The target was the eukaryotic small ribosomal subunit protein uS9.

Target sequence: IIMPAKGPLQSVQVFGRKKTATAVAHCKRGNGLIKVNGRPLEMVEPATLQYKLLEPVLLLGKERFAAVDIRVRVKGGGHVAQIYAIRQAISKALVAYYQKYVDEASKKEIKDILIQYDRTLLVADPRRCESKKFGGPGARARYQKSYR

Starting minibinder sequence: EEITKVKITFDKEYDDEEDLLDDVIFAIVEIIDKYGIKPNTYIIAKYKGKKLPKELIEKLQDGLINNDDDDGFSGFIIYFEQ

Predicted starting complex, target first:
């Protein structure tokens, strides 16, 4: 049984997506700190959508977040899309941390609570998941291709 | 016709190795969005002159594998060339 060691840092990396916005989160053992692009969660603009960012914390309770620090970087998209990407990244980060370092039963409880409230906290928009290159003539391949 | 291997080069200096890992994710998402690359694509990332700790590479790979909870996302494996 691998229990949390006092030395090596327990961490996971996840990402959330909404339209063209991408949020990458690192969740590690900590003291309940959540930052986005180096700023506290409460400072993310626009303030009118701050409650969306707080949904995972409010649904699960601060106690479940109290043992972790979550750092998010977000790029792309507009303000609304970024908010949704960030909230997804935060939700996925806690679920992944619990799966790897806590237990499956606690992870399932958290996952069920989040999905019951809003499935988009954990699941990407289906339209986003479909490949844009699928079947399209004139697809642009600007990267070095290697077959095999 | 199907892309099965993508090479990405990172020449930028990084003060924090987690920032490199973030940029790897951003690059992968950009490639998926732009070119529609499907699961089972190998991604080879080259970082300028630096050997990364195995723990960081494993963290990135575990995150990619576990980020699609609905279907068991297993399609992208990242190697850093040493």
């Amino acid at each position: 049984i691998i229990m949390p060691a006092k030395g090596p840092l327990q961490s996971v990396q996840v990402f959330g997506r909404k339209k063209t916005a991408t949020a990458v989160a690192h969740c590690k053992r900590g003291n309940g700190l959540i930052k986005v692009n180096g700023r506290p969660l409460e400072m993310v603009e626009p303030a009118t959508l701050q409650y969306k960012l707080l949904e995972p914390v409010l649904l699960l309770g601060k106690e479940r977040f109290a043992a972790v620090d979550i750092r998010v970087r977000v790029k792309g998209g507009g303000h609304v899309a970024q908010i949704y990407a960030i909230r997804q990244a935060i939700s996925k980060a806690l679920v992944a941390y619990y799966q790897k370092y806590v237990d499956e039963a606690s992870k399932k409880e958290i996952k069920d609570i989040l999905i019951q409230y809003d499935r988009t906290l954990l699941v990407a928009d289906p339209r986003r998941c479909e490949s844009k290159k699928f079947g399209g003539p004139g697809a642009r391949a600007r990267y070095q291709k290697s077959y095999r | 016709e199907e892309i099965t291997k993508v090479k990405i080069t990172f020449d930028k200096e990084y003060d924090d190795e987690e920032d490199l890992l973030d940029d790897v994710i951003f690059a992968i998402v950009e490639i998926i969005d732009k070119y529609g690359i499907k699961p089972n694509t190998y991604i080879i990332a080259k970082y300028k002159g630096k050997k990364l700790p195995k723990e960081l590479i494993e963290k990135l790979q575990d995150g990619l594998i576990n980020n699609d909870d609905d279907d068991g996302f297993s399609g992208f494996i990242i190697y850093f060339e040493q």

All structures and changes in binding described here were computed by a predictive model, not measured.

## Candidate 1: p.Ile3Leu

Binder Ile3, in a loop near the N-terminus, grazed target Lys145. The candidate scored level with the starting design, which remained the working design. Leu3 made no lasting contact, and exchanging similar aliphatic side chains at so marginal a site probably mattered little.

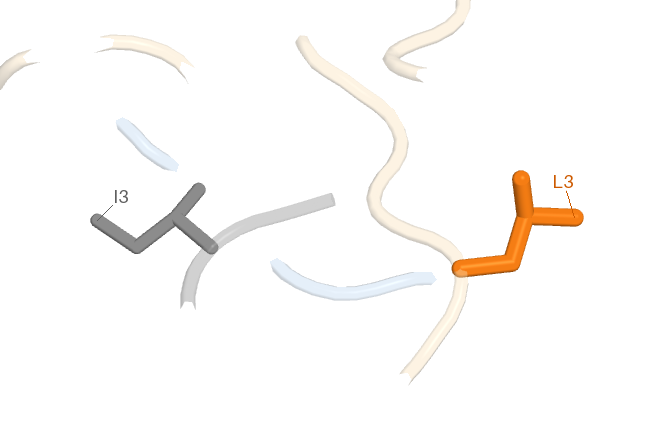
The p.Ile3Leu site, with the old binder overlaid on the new pose and no target residue near enough to draw; close-ups show old side chains in gray, new ones in orange and target residues in blue. Each close-up shows one of several predicted models, with close polar atoms joined by dashes; the description keeps to bonds found in a majority of the models.

## Candidate 2: p.Asn67Ser

In the binder's second helix, Asn67 lay against target Val14 and Phe15 and hydrogen-bonded to the Phe15 backbone. Predicted binding was stronger with serine, and this became the working design.

Ser67 kept both interactions with Phe15 and added a hydrogen bond from its backbone to target Lys92. The binder shifted, and its Asp69 gained a salt bridge with Lys92 and a hydrogen bond to the target Ala124 backbone, while its Val29 and Tyr35 left target Phe15 and Tyr143, respectively. The smaller polar side chain may have let this region settle closer.

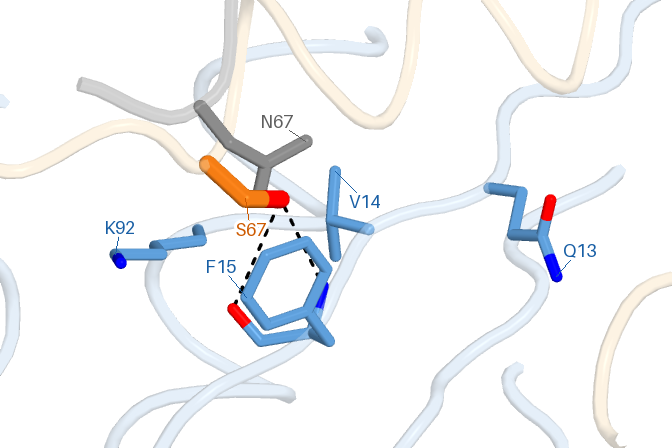
The p.Asn67Ser mutation with target Gln13, Val14, Phe15 and Lys92.

## Candidate 3: p.Tyr35Leu

Tyr35, in the binder's first helix, had no persistent target contact in the working design. The mutation was predicted to be harmless but was not kept. Leu35 was equally unengaged. Elsewhere, binder Lys7 gained a main-chain hydrogen bond with target Lys145 and binder Asp71 lost a salt bridge with target Arg17, changes that may have offset each other.

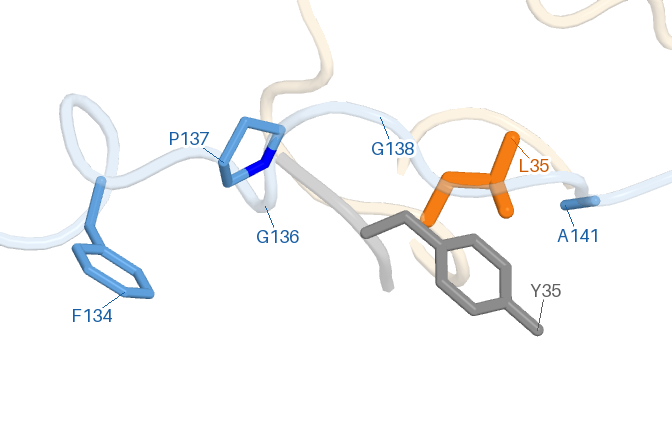
The p.Tyr35Leu mutation with target Phe134, Pro137 and Ala141.

## Candidate 4: p.Asn66Asp

Asn66, in the binder's second helix, lightly brushed target Val14 and Ala96. The candidate scored below the working design and was dropped.

Asp66 met target Phe15 and formed a salt bridge with target Lys92, but the binder moved. Despite some new packing along the first helix, binder Glu18 left target His26, and binder Asp19 lost its salt bridge to target Arg71 and its backbone hydrogen bond to target Arg73. The local gain apparently did not repay the wider rearrangement.

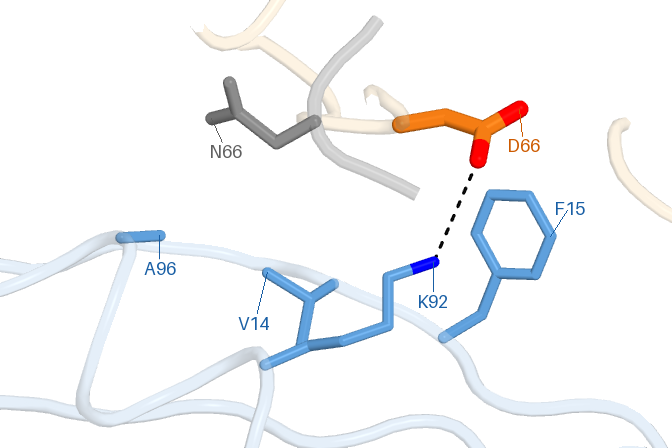
The p.Asn66Asp mutation with target Val14, Phe15, Lys92 and Ala96.

## Candidate 5: p.Tyr35Trp

Binder Tyr35, still without a stable partner on the target, was replaced by a larger aromatic residue. Predicted binding was essentially unchanged, and tyrosine stayed. The pose moved, but Trp35 found no partner either. As with leucine, this suggested that the position contributed little at this stage.

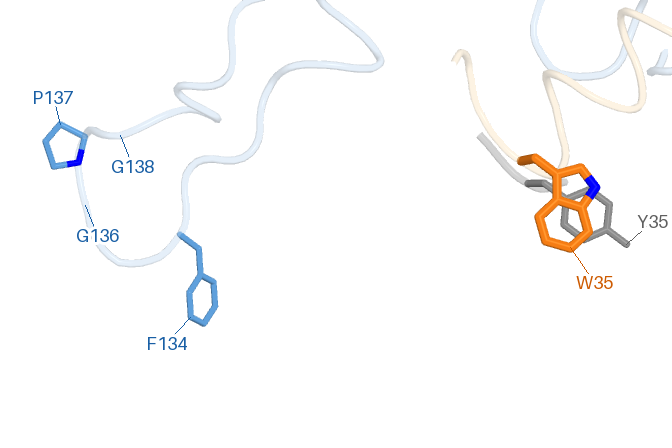
The p.Tyr35Trp mutation with target Phe134, Gly136, Pro137 and Gly138.

## Candidate 6: p.Leu21Arg + p.Phe73Glu

Leu21, in the binder's first helix, hydrogen-bonded through its backbone to target Gln13, while Phe73, in a binder loop, rested on target Phe15 and Arg17. The predicted effect of the pair was negative, and it was discarded.

The binder adopted a different pose, with Arg21 against target Gln13 and His26 and Glu73 out of contact. Losing the aromatic packing was a plausible cost, though the two mutations could not be judged separately.

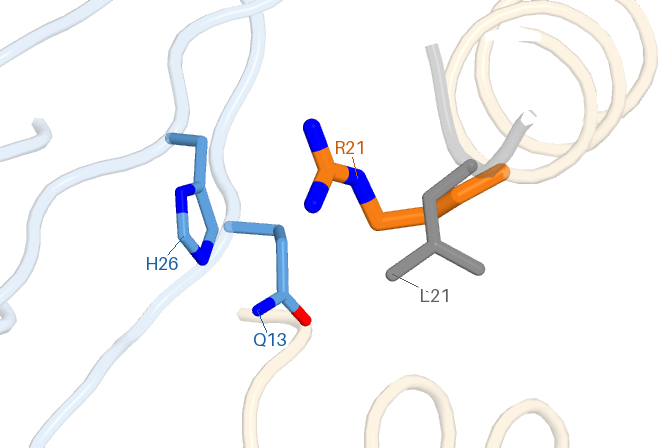
The p.Leu21Arg mutation with target Gln13 and His26.

## Candidate 7: p.Lys5Arg + p.Asp70Asn

Lys5, in the binder's first strand, had no regular target contact, and the binder loop residue Asp70 leaned on target Arg128. By the model, this candidate was more likely to bind, and both mutations entered the working design. The pose shifted, but neither Arg5 nor Asn70 held a contact. The contacts did not explain the gain, and neither mutation could be credited alone.

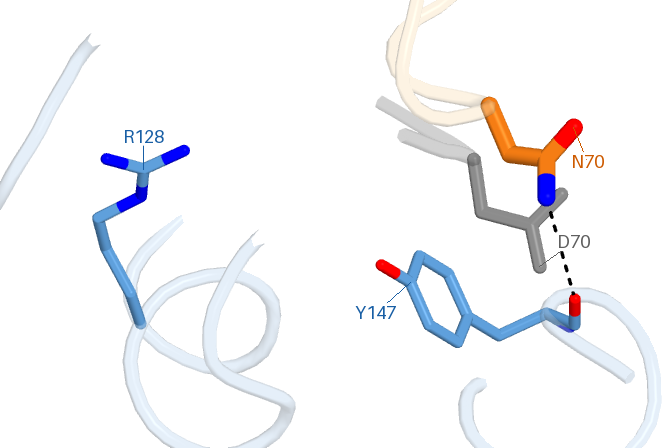
The p.Asp70Asn mutation with target Arg128 and Tyr147.

## Candidate 8: p.Glu18Gln + p.Asn70Met

Glu18, in the binder's first helix, lay on target His26 and formed salt bridges with target Lys28 and Arg71; binder Asn70 was unengaged. Predicted binding was much weaker, so neither mutation was retained.

Gln18 hydrogen-bonded to target Gln13 and His26 and touched Arg71, but a neutral amide cannot form salt bridges. Met70 made no lasting contact. In the shifted pose, binder Leu21 and Asp22 lost hydrogen bonds to target Gln13 and His26, respectively. Removing a negative charge beside basic residues was the likelier cause, although methionine may have contributed.

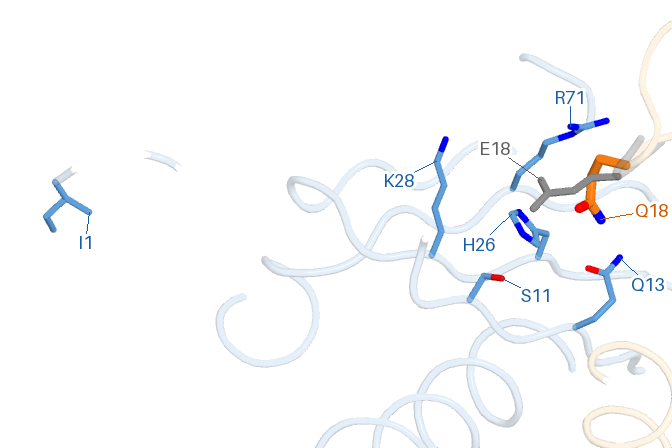
The p.Glu18Gln mutation with target Gln13, His26, Lys28 and Arg71.

## Candidate 9: p.Asp19Asn

The neighboring binder residue, Asp19, formed salt bridges with target Arg71 and Arg73 and a backbone hydrogen bond to Arg73. The candidate scored about the same as the working design and was not adopted. Asn19 only skimmed the arginines, so this charge appeared dispensable, perhaps because nearby binder acids could still pair with them.

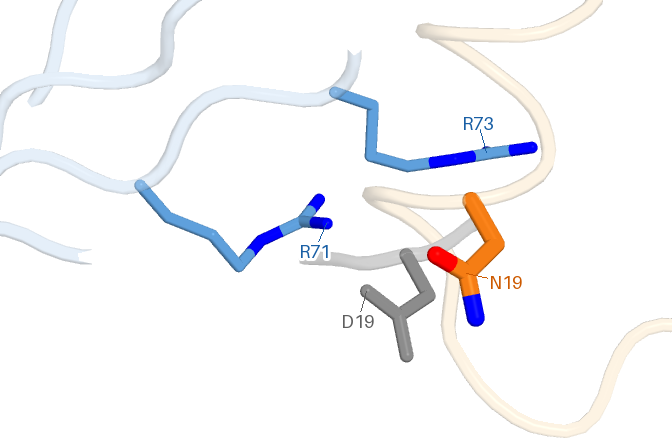
The p.Asp19Asn mutation with target Arg71 and Arg73.

## Candidate 10: p.Phe26Trp

Phe26, in the binder's first helix, nestled against Thr22, Val24, Arg73, Val74 and Lys75 on the target's strands. Tryptophan was predicted to be very harmful and was rejected. The model could not place this binder reliably, so no new contacts could be assigned. The larger indole ring may not have fitted the site.

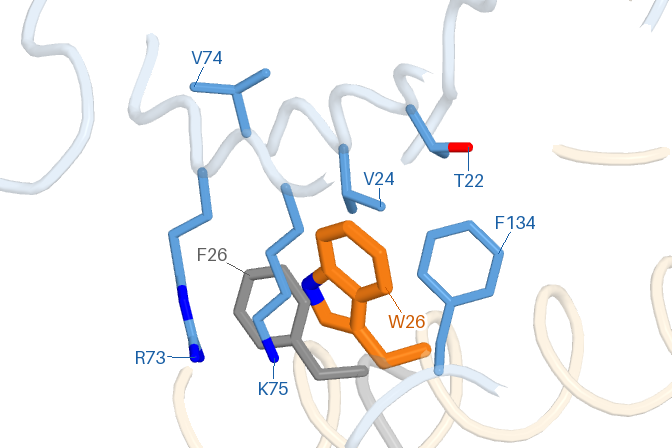
The p.Phe26Trp mutation with target Thr22, Val24, Arg73, Val74 and Lys75.

## Candidate 11: p.His26 in place of phenylalanine (p.Phe26His)

Binder Phe26, seated on that same patch of target strands, was exchanged for a smaller, more polar ring. This candidate scored far below the working design, which kept phenylalanine.

His26 of the binder still touched target Thr22, Val24 and Lys75 but no longer Arg73 or Val74, and binder Glu18 lost its salt bridge to target Lys28. Taken with the tryptophan result, this suggested a site suited to both the size and the nonpolar character of a phenyl ring.

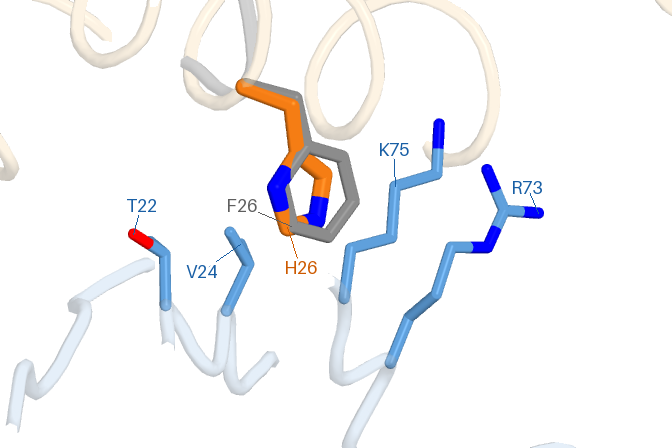
The p.Phe26His mutation with target Thr22, Val24, Arg73 and Lys75, the old binder overlaid on the new pose.

## Candidate 12: p.Ile31Leu + p.Gly63Ser

Ile31, in the binder's first helix, had no consistent target contact, and Gly63, in the second, just reached target Gln13 and Phe15. The predicted effect was positive, and the pair was carried forward.

Ser63 packed against Gln13, while Leu31 remained unengaged. As the pose shifted, binder Val29 left target Arg17 and binder Asp62 lost its salt bridge with target Lys100. Serine may have filled a small gap or steadied the helix relative to glycine, but its effect was not isolated.

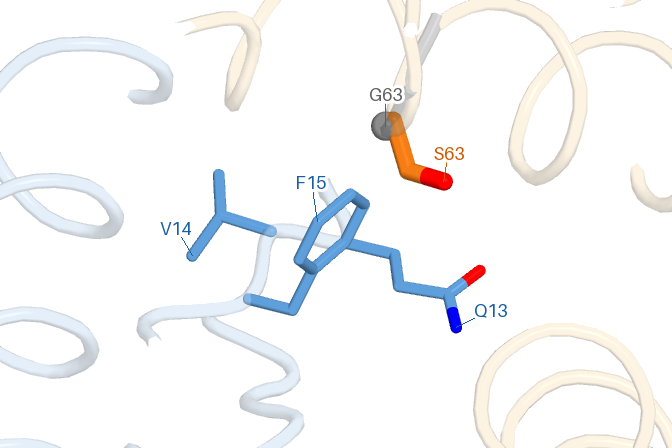
The p.Gly63Ser mutation with target Gln13, Val14 and Phe15, the old binder overlaid on the new pose.

## Candidate 13: p.Asp19Lys + p.Asp22Lys

Both of these first-helix binder aspartates formed salt bridges with target Arg73. Asp19 also made a backbone hydrogen bond to it, and Asp22 packed against target Val24 and Arg73 and hydrogen-bonded to target His26. The double mutant was far less likely to bind, by the model, and was set aside.

Lys19 lost contact. Lys22 kept the packing and hydrogen-bonded to the target Arg71 backbone, but the salt bridges were gone, as was that between binder Glu18 and target Lys28. New contacts from the binder's first strand to the target's C-terminal segment did not compensate. Because neutralizing Asp19 had been tolerated, the likely causes were loss of Asp22, repulsion between the lysines and the basic surface, or both.

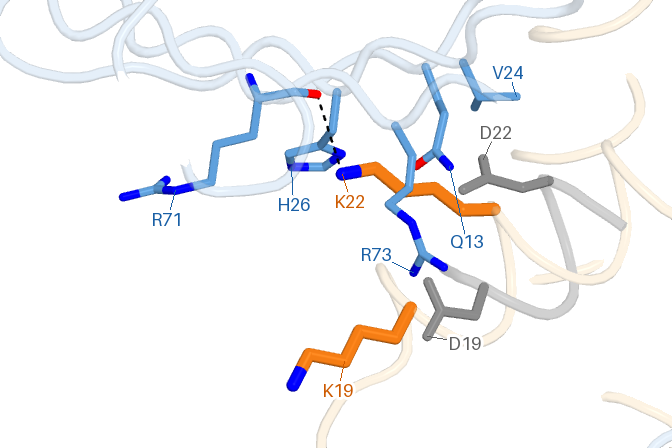
The p.Asp19Lys + p.Asp22Lys mutations with target Val24, His26, Arg71 and Arg73.

## Candidate 14: p.Lys59Gln

Lys59, in the binder's second helix, lay across target Ser11, Val12, Gln13 and His26, hydrogen-bonding to Ser11 and His26. Predicted binding weakened, and lysine was retained.

Gln59 preserved the hydrogen bonds but no longer packed against Val12 or His26. Binder Asn66 also left target Ala96, and binder Asp71 lost its salt bridge with target Arg17. Lysine's longer aliphatic chain probably covered this surface better.

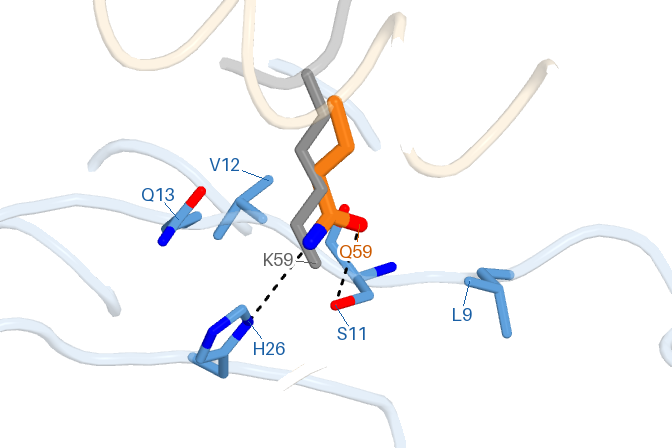
The p.Lys59Gln mutation with target Ser11, Val12, Gln13 and His26.

## Candidate 15: p.Leu21Thr + p.Phe73Arg

Binder Leu21 now touched target His26 in addition to its backbone hydrogen bond with target Gln13, and binder Phe73 still rested on target Phe15 and Arg17. The pair was predicted to be harmful and was not kept.

Thr21 added a side-chain hydrogen bond to Gln13 but left His26, Arg73 of the binder found no partner, and binder Lys59 slipped off target Ser11 and Val12. As in candidate 6, replacing both hydrophobic residues was unfavorable, possibly through lost packing, but their individual roles remained unresolved.

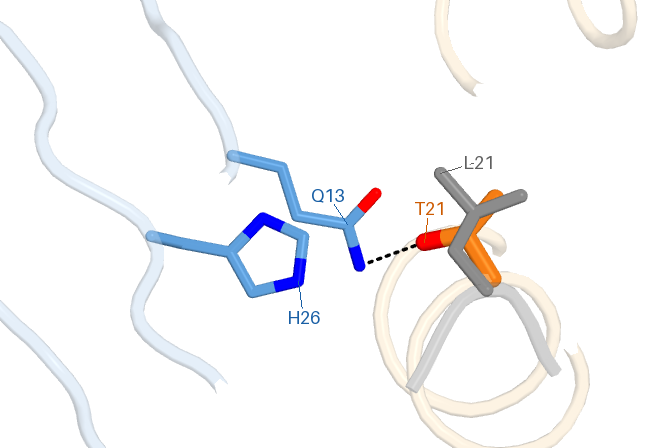
The p.Leu21Thr mutation with target Gln13 and His26.

## Candidate 16: p.Ser63Tyr

Binder Ser63 sat against target Gln13. With tyrosine, the candidate scored far below the working design and was discarded. No dependable pose emerged. Since glycine and serine had both been accommodated, the bulky ring probably lacked room between the binder helix and the target strand.

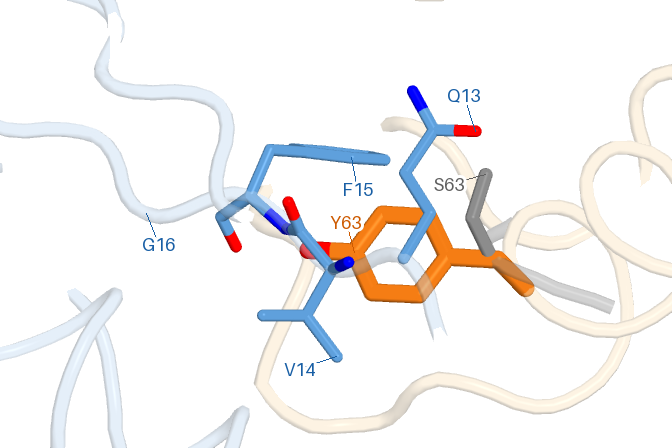
The p.Ser63Tyr variant overlaid on the earlier design's pose, with target Gln13, Val14, Phe15 and Gly16.

## Candidate 17: p.Thr9Ile

Thr9, in the binder's first strand, made no sustained contact with the target. The mutation was predicted to be helpful and joined the working design.

Ile9 packed against target Gln144, binder Val29 regained target Arg17, and binder Ser63 added a hydrogen bond to target Gln13. Isoleucine is β-branched and suits strands, like threonine, and its larger nonpolar surface may have helped it engage the target's C-terminal segment.

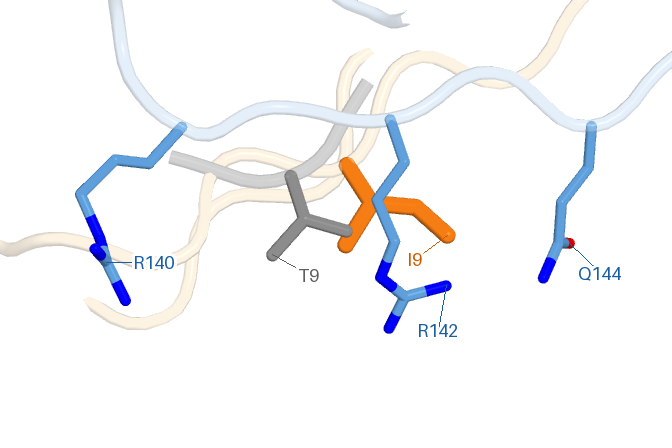
The p.Thr9Ile mutation with target Arg140, Arg142 and Gln144.

## Final design

The best design was candidate 17, carrying p.Lys5Arg + p.Thr9Ile + p.Ile31Leu + p.Gly63Ser + p.Asn67Ser + p.Asp70Asn. It scored far above the starting design, and its interface was predicted with confidence.

Final sequence: EEITRVKIIFDKEYDDEEDLLDDVIFAIVELIDKYGIKPNTYIIAKYKGKKLPKELIEKLQDSLINSDDNDGFSGFIIYFEQ

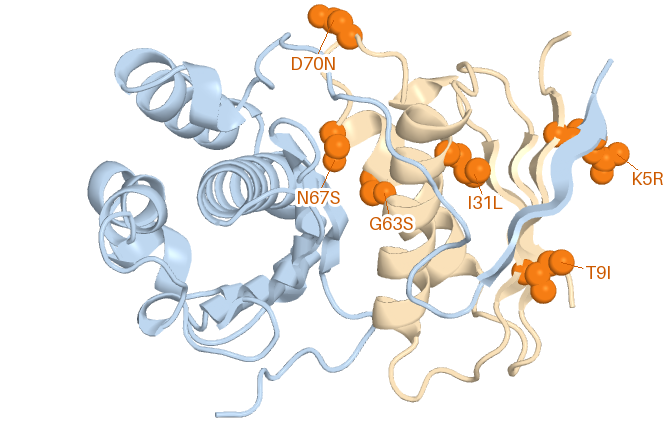
The final complex, with the target in pale blue, the binder in pale orange and side chains that differ from the start as orange spheres.

## What the predictions favored

In the binder's first helix, the predictions favored phenylalanine at position 26, against the target patch formed by Thr22, Val24 and Arg73 to Lys75. Beside it, acidic Glu18 and Asp22 complemented target Lys28, Arg71 and Arg73, although the evidence for each came from paired mutations; Asp19 tolerated neutralization. Hydrophobic Leu21 and loop residue Phe73 were best retained, again judged only as a pair.

In the second helix, the model preferred the long side chain of Lys59 over target Ser11 to Gln13, a small residue at 63 against Gln13, and serine at 67 beside Phe15, which left binder Asp69 paired with target Lys92. In the first strand it preferred nonpolar Ile9 against target Gln144. In the final model, binder Arg5 and Lys7 also made main-chain hydrogen bonds with that C-terminal segment, and binder Ile8, Ala27, Leu31 and Tyr35 surrounded target Tyr143, though earlier substitutions at 35 had made little difference.

The predictions argued against a larger or more polar ring at binder position 26, bulk at 63, lysines at 19 and 22 together, glutamine at 59 and aspartate at 66. A new salt bridge or hydrogen bond was not enough when established contacts elsewhere were lost.